Interviewer: The target is bacterioferritin from Pseudomonadota: MAMNPRVAGFLMQALSHEMSVVQQYLTQSHLCDLWGMVDHAAYFRRESAEELEHAGQLIRHMLSLGLTPNATQLAPARPGRDLREMLLLDRQLEVDAVRLYDEALRQAQRFRDDASGQLFAALLSDEQGHLNEIDRMLAELESKGKGT

The starting minibinder is: MSVEEMMEEVKKYARENLPEDVAEDLISYVELMLKLLMKFGMSDENALKFLKNNLEWIKTFAEAYNKRKSQ

Modelled complex:
């Protein structure tokens, strides 16, 4: 039985989160291009594409459950004023994602929704990787400021 | 206002307020997502809300982008 209301709620919440993150990373890529930060622009473009794939996975899964996807309430994108602030804002989004998918996974397991659980577990793993990469980039920024 | 008309308003704003390459990138994202969501059942009413949300996003970004470009 795939129509558990609590799991359905997490799918809708996750879709909204993923789409907000796509918008944030996409705009950050263009700001980095404006500032001549070519490598960081490429990073944010890749990240926006990955989060868009996450949104697609969520939408296709919701369709398989007979749910209609809804993306009408998105948090505003907050691109940041410089690279450090961008990464700090993004870090908070990734922490929120990890928390969301961890709870969604636990609820899917509680209700024995294996298909949703596998999806949430895969997305949780991806978002943990994103959080680790942001922390590495922040550490590099702090190291550069000190190790000149 | 129809979904098509609202999408044209989004395109118009982006093209008038951002460089071509930036505007087209944002428009492509909005068009892709709109088509995907409607293909999988999003109603016209919710599609209009989605587009209004994205117009507000593009307006906010365009203001920030142009402020930083002019500095």
């Amino acid at each position: 039985m795939a129509m558990n209301p609590r799991v359905a709620g997490f799918l809708m919440q996750a879709l909204s989160h993923e789409m907000s993150v796509v918008q944030q990373y996409l705009t950050q890529s263009h700001l980095c291009d404006l500032w001549g930060m070519v490598d960081h622009a490429a990073y944010f473009r890749r990240e926006s594409a990955e989060e868009l794939e996450h949104a697609g996975q969520l939408i296709r899964h919701m369709l398989s459950l007979g749910l209609t996807p809804n993306a009408t309430q998105l948090a505003p994108a907050r691109p940041g004023r410089d690279l450090r602030e961008m990464l700090l804002l993004d870090r908070q989004l990734e922490v929120d994602a990890v928390r969301l998918y961890d709870e969604a996974l636990r609820q899917a397991q509680r209700f024995r929704d294996d298909a949703s659980g596998q999806l949430f577990a895969a997305l949780l793993s991806d978002e943990q990787g994103h959080l680790n990469e942001i922390d590495r980039m922040l550490a590099e920024l702090e190291s550069k400021g000190k190790g000149t | 206002m129809s979904v098509e008309e609202m999408m044209e308003e989004v395109k118009k704003y982006a093209r008038e307020n951002l460089p071509e390459d930036v505007a087209e990138d944002l428009i492509s994202y909005v068009e892709l997502m709109l088509k995907l969501l409607m293909k999988f059942g999003m109603s016209d009413e919710n599609a209009l809300k989605f587009l209004k949300n994205n117009l507000e996003w593009i307006k906010t970004f365009a203001e920030a982008y142009n402020k930083r470009k002019s500095q």

Designer: Every structure and binding effect here is a computational prediction, not a measurement.

Interviewer: Binder K49, in helix 3, rests against target T72. If I introduce K49W, does predicted binding go down?

Designer: No, it holds steady. Tryptophan meets the same T72, so the larger ring seems to find nothing extra. The starting design remains the incumbent.

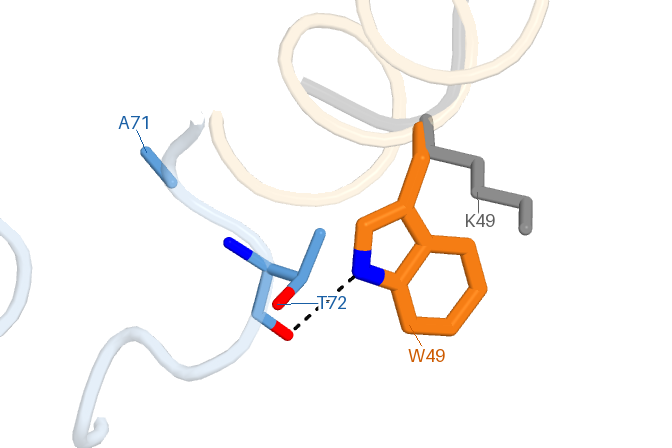
K49W near target A71 and T72, with the old side chain gray, the new one orange and target residues blue. Throughout, dashed lines are the polar contacts of just the one model drawn; the description keeps to bonds found in a majority of the models.

Interviewer: Binder L32, in helix 2, only grazes target L52. Is L32V predicted to gain affinity?

Designer: No, it reduces predicted affinity. Valine makes no lasting contact, and binder Y29 loses its hydrogen bond to target Q23. Leucine may help position its neighbours.

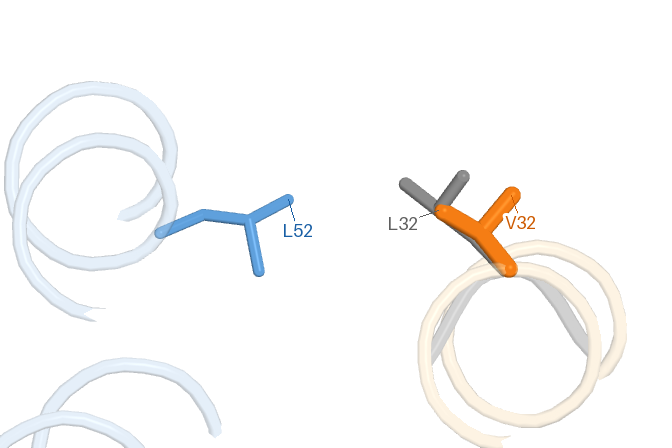
L32V beside target L52.

Interviewer: Binder L37 and F40 share target I59 and P69, with F40 also reaching L63. Binder N46 meets target T72, and F50 covers M19 and A71. How does L37V/F40I/N46S/F50N alter recognition?

Designer: Modelled recognition worsens. I40 keeps its partners, but V37 loses contact, while S46 and N50 merely brush the target. Smaller side chains probably leave this largely nonpolar patch underfilled, though no single mutation can be blamed.

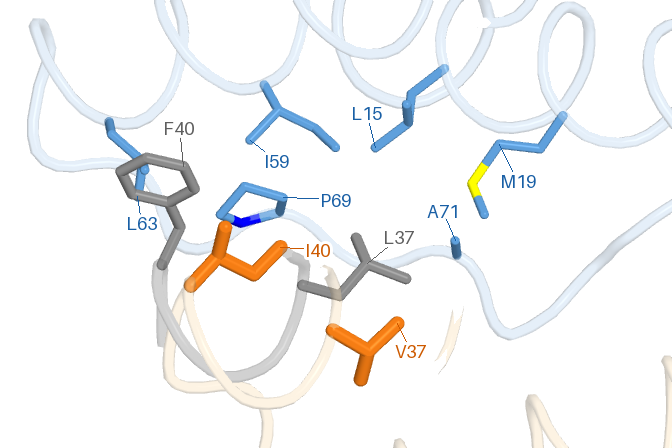
F40I and L37V near target I59, L63 and P69.

Interviewer: Binder D25 hydrogen-bonds to target H30 and forms a salt bridge with R45. Binder M33 touches target M19 and L52, L37 touches I59 and P69, and F61 touches T27 and L31. With D25N/M33F/L37T/F61N, does predicted binding drop?

Designer: Yes, sharply, and the binder has no reliable placement. Removing a charge while disturbing several hydrophobic contacts may be too much at once.

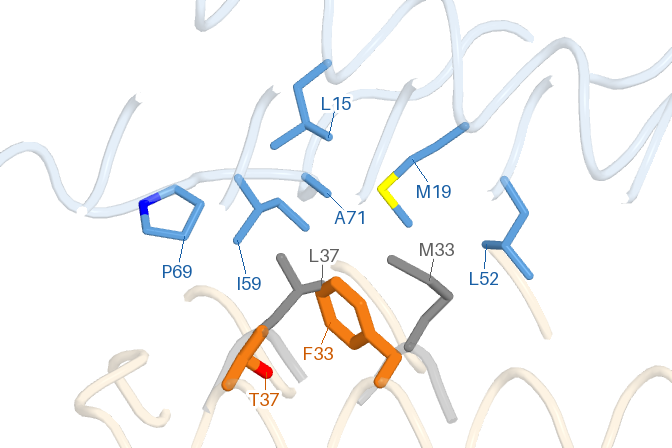
M33F and L37T, laid onto the earlier design's pose, near target M19, L52, I59 and P69.

Interviewer: Binder Y65, in helix 3, spans target H30, L31 and L34. Does Y65I improve predicted affinity?

Designer: No, it lowers it. Isoleucine retains only L34, suggesting that a short, branched side chain cannot cover the same surface.

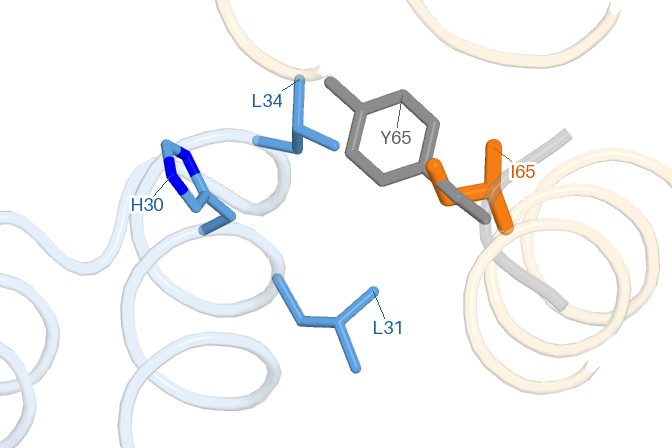
Y65I beside target H30, L31 and L34.

Interviewer: Back to binder L37, in helix 2, against target I59 and P69. How does L37F alter recognition?

Designer: Predicted recognition improves. Phenylalanine gives up I59 but reaches target L15, M19, P69, N70 and A71. The ring probably fills the space between helix and loop more fully. This mutant becomes the incumbent.

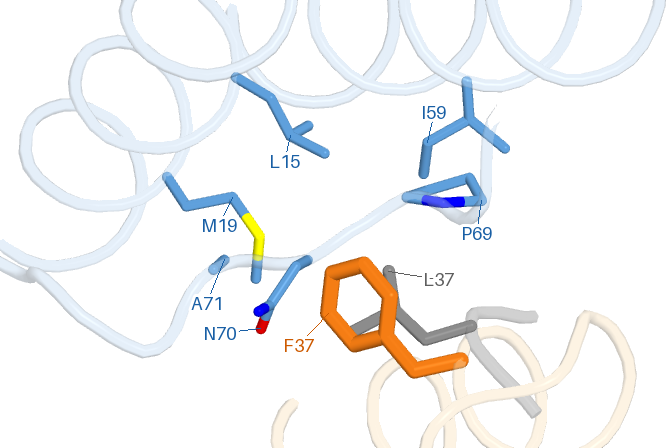
L37F among target L15, M19, I59, P69, N70 and A71.

Interviewer: Binder Y29, in helix 2, lies across target V22, Q23 and L26. If I introduce Y29E, does predicted binding fall?

Designer: Yes, steeply, and no dependable bound arrangement emerges. A charged carboxylate is probably a poor substitute for a ring on this mostly hydrophobic surface.

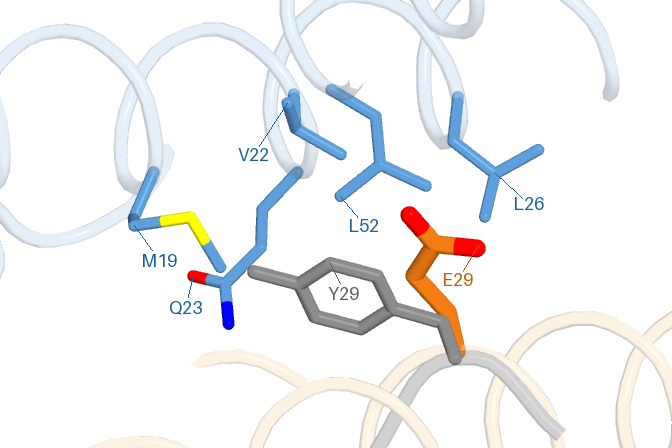
Y29E near target V22, Q23 and L26.

Interviewer: Binder K69, near the end of helix 3, leans on target L34. Is K69R a predicted gain in affinity?

Designer: No, it is essentially unchanged. Arginine meets L34 too, and either long side chain can presumably supply that contact. The incumbent keeps K69.

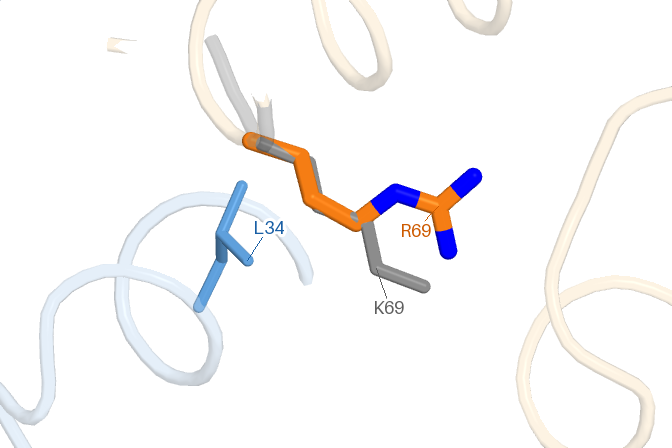
K69R beside target L34.

Interviewer: Binder Y65 still covers target H30, L31 and L34. What does Y65F do to recognition?

Designer: Modelled recognition worsens greatly. Phenylalanine keeps L31 and L34 but loses H30, as isoleucine did. The hydroxyl may matter, but no hydrogen bond from it is evident, and the contacts don't explain so large a loss.

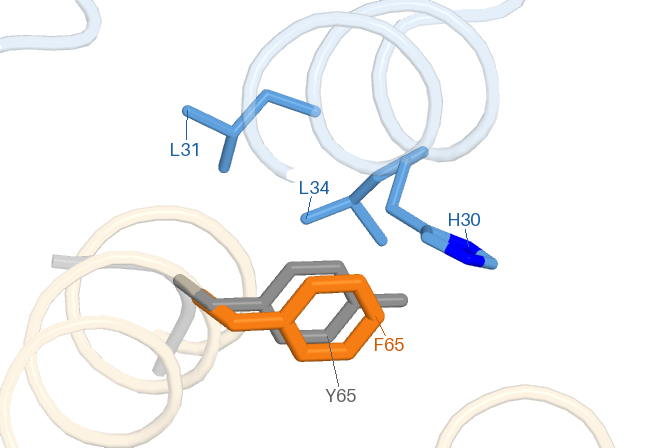
Y65F beside target H30, L31 and L34.

Interviewer: In helix 3, binder N46 touches target T72, F50 touches M19, and N54 skims Q23 and L74. Binder R68 meets target W35 and R81 and hydrogen-bonds to the G80 backbone. Does N46D/F50Y/N54A/R68A weaken predicted binding?

Designer: No, it strengthens it. D46 adds a hydrogen bond to target N70, Y50 shifts to L74, A54 has no stable contact, and A68 keeps only W35. Binder W57 now hydrogen-bonds to target T27 and the Q23 backbone. A better fit along the loop may help, but the credit belongs to the group. All four pass into the new incumbent.

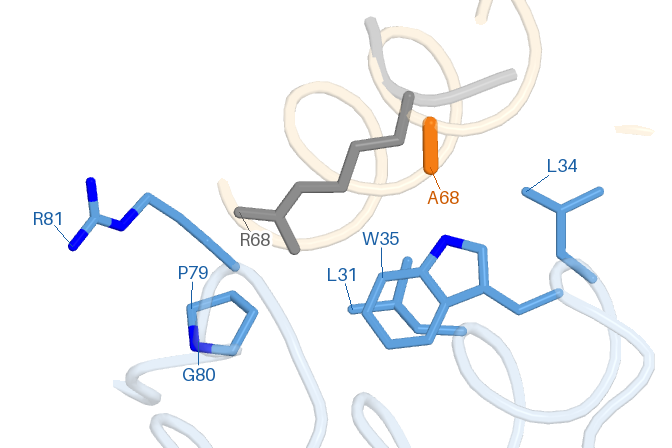
R68A near target W35, G80 and R81.

Interviewer: Binder F37 now touches target M19, P69 and A71, D46 engages N70 and T72, Y50 meets L74, and A68 meets W35. Does F37L/D46N/Y50F/A68R raise predicted affinity?

Designer: No, it reduces it. L37 trades target M19 for I59, N46 loses the N70 bond, F50 returns to M19, and R68 regains the G80 backbone. This is the starting design plus N54A, so that mutation alone apparently cannot supply the accumulated gains.

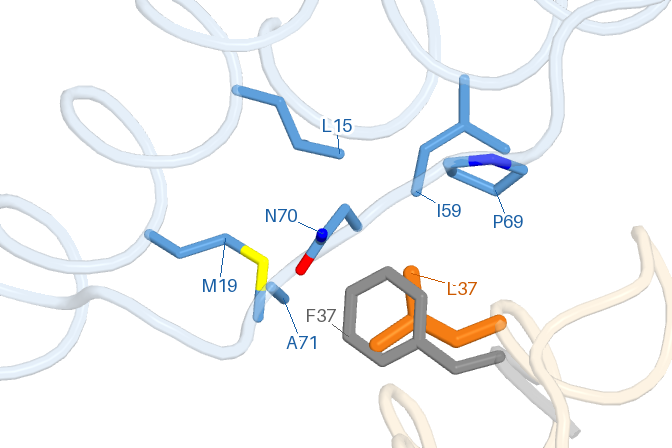
F37L among target M19, I59, P69 and A71.

Interviewer: Binder V22 contacts target H30, binder Y29 contacts target V22, binder M33 covers target M19 and L52, and binder M42, in a loop, meets target N70. How does V22N/Y29W/M33K/M42V alter recognition?

Designer: Predicted recognition is much worse, with no trustworthy pose. Lysine against a hydrophobic patch and a bulkier ring at 29 are plausible causes, but their effects cannot be separated from the others.

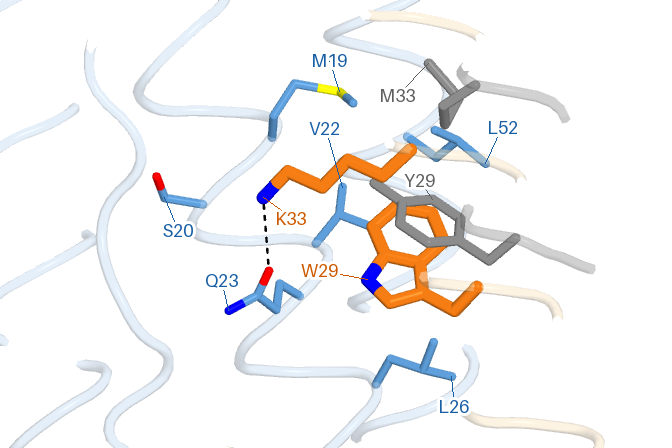
Y29W and M33K near target M19, V22, Q23, L26 and L52.

Interviewer: Binder F61, in helix 3, sits against target T27 and H30. If I introduce F61V, does predicted binding go down?

Designer: No, it stays about level. Valine keeps T27 and gives up H30, so the ring seems dispensable. The incumbent is unchanged.

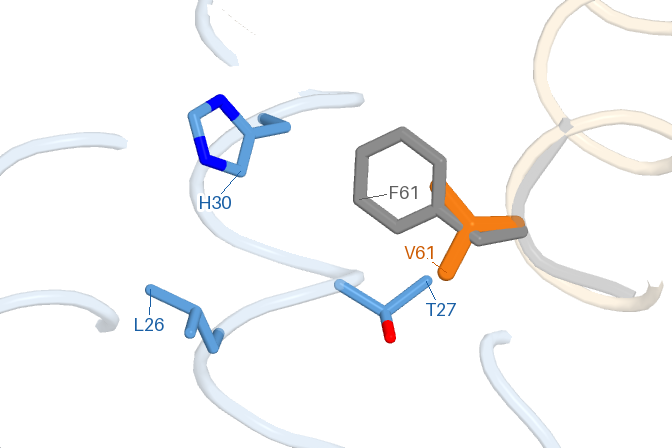
F61V near target L26, T27 and H30.

Interviewer: Binder M6, in helix 1, has no consistent target contact. Is M6K expected to gain affinity?

Designer: No, predicted affinity hardly moves. Lysine also stays clear of the target, which probably explains the tolerance. M6 stays.

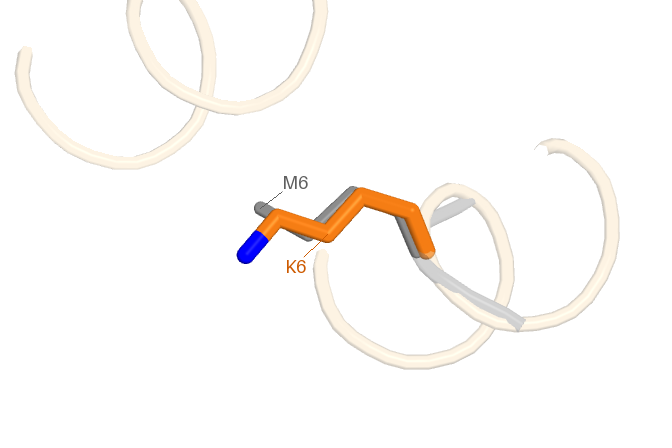
M6K, with no target residue close enough to draw.

Interviewer: Binder N53, in helix 3, touches target L74 and hydrogen-bonds to its backbone. How does N53K affect recognition?

Designer: Modelled recognition is about the same. Lysine loses the bond but keeps the contact. Gains elsewhere, such as binder T60 meeting target A77, may compensate. The incumbent keeps N53.

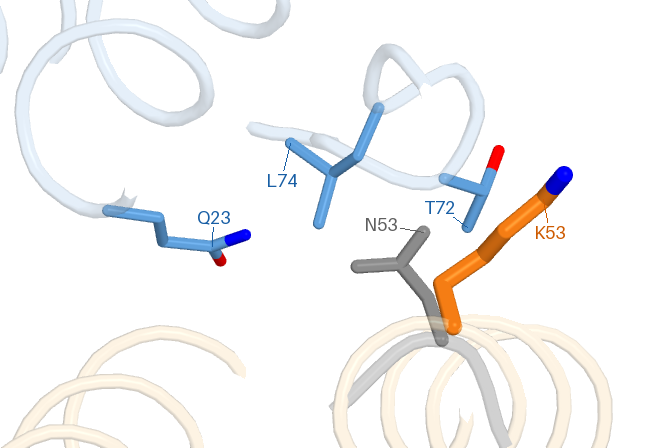
N53K near target Q23, T72 and L74.

Interviewer: Take binder F61 again, against target T27 and H30. Does F61T lower predicted binding?

Designer: No, it raises it. Threonine touches T27 and hydrogen-bonds to it. Valine is similar in shape and brought no gain, so the hydroxyl is the likely difference. This mutant is the new incumbent.

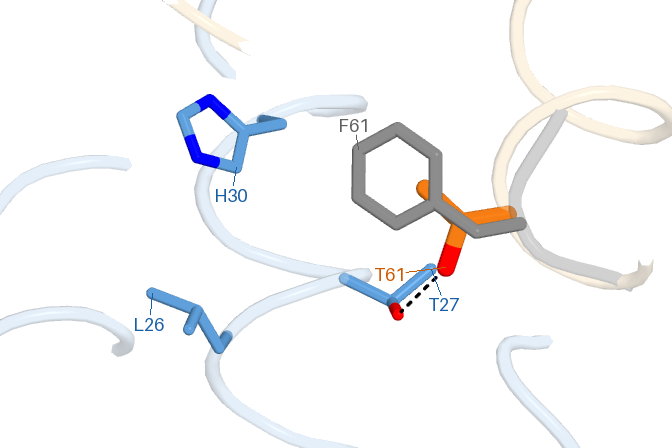
F61T near target L26, T27 and H30.

Interviewer: In helix 2, binder D25 pairs with target H30 and R45, and binder L26 meets the target's own L26. Binder L36 grazes target I59, and F40 touches L63. Is D25E/L26V/L36S/F40V a predicted affinity gain?

Designer: No, predicted affinity falls. E25 preserves the hydrogen bond and salt bridge, and V40 touches target L63 and P69. But V26 only brushes target H30, and S36 loses contact. Reduced hydrophobic bulk is a likely cause, though no mutation is isolated.

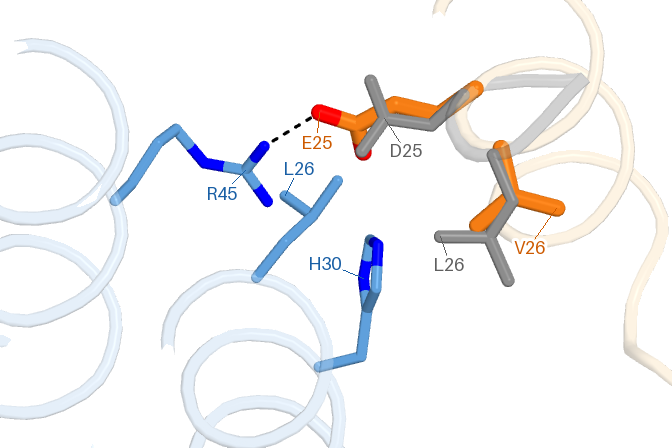
D25E and L26V near target L26, H30 and R45.

Interviewer: Binder A64, in helix 3, touches target L31. How does A64L change recognition?

Designer: Predicted recognition is largely unchanged. Leucine adds target P79, while contacts shift elsewhere. There seems to be room here but little reward, so A64 stays.

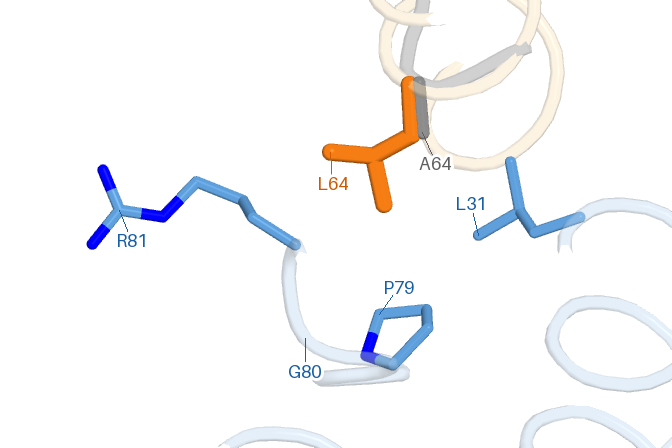
A64L near target L31 and P79.

Interviewer: Binder Y29 covers target V22, Q23 and L52, and F37 covers M19, P69, N70 and A71. Binder M42 meets target N70, and Y65 spans H30, L31 and L34. With Y29A/F37Y/M42K/Y65F, does predicted binding go down?

Designer: Yes, it drops. Y37 and K42 hydrogen-bond to the backbones of target A71 and P69, respectively, but A29 scarcely reaches target L26. F65 keeps H30 this time, so losing that contact is not inevitable with phenylalanine. The new bonds may fail to offset losing the tyrosines at 29 and 65.

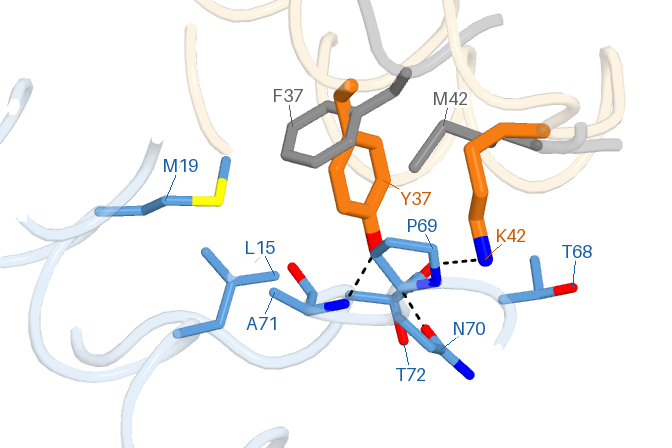
F37Y and M42K near target M19, P69, N70 and A71.

Interviewer: Which design comes out best overall?

Designer: The incumbent carrying L37F/N46D/F50Y/N54A/F61T/R68A. It is predicted to bind far better than the start, with a confidently modelled interface.

Its sequence is: MSVEEMMEEVKKYARENLPEDVAEDLISYVELMLKLFMKFGMSDEDALKYLKNALEWIKTTAEAYNKAKSQ

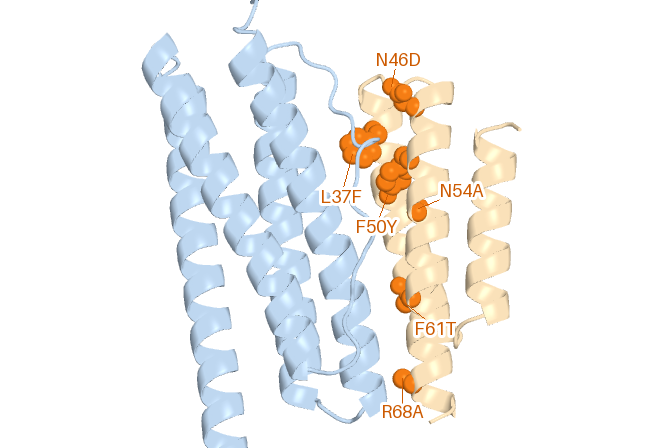
The final complex, with the target pale blue, the binder pale orange and side chains that differ from the start as orange spheres.

Interviewer: What does this target want from a binder?

Designer: The predictions favor hydrophobic coverage from helices 2 and 3, with a few well-placed polar groups. On helix 2, that means phenylalanine at 37 between target M19 and the P69 to A71 loop, and tyrosine at 29 over target V22, Q23 and L52. Binder L26, M33 and F40 extend that surface, and an acidic residue at 25 pairs with target H30 and R45, though these changed only in groups.

On helix 3, they favor threonine at 61 bonding to target T27, and tyrosine at 65 across H30, L31 and L34. Binder W57, never varied, engages target Q23, L26 and T27. D46, Y50, A54 and A68 are favored as a set. Binder positions 6, 49, 53, 64 and 69 tolerate the substitutions tried, without gain.

The predictions argue against a negative charge at 29, shortening L32, replacing Y65 even with phenylalanine, and shrinking several hydrophobic interface residues together.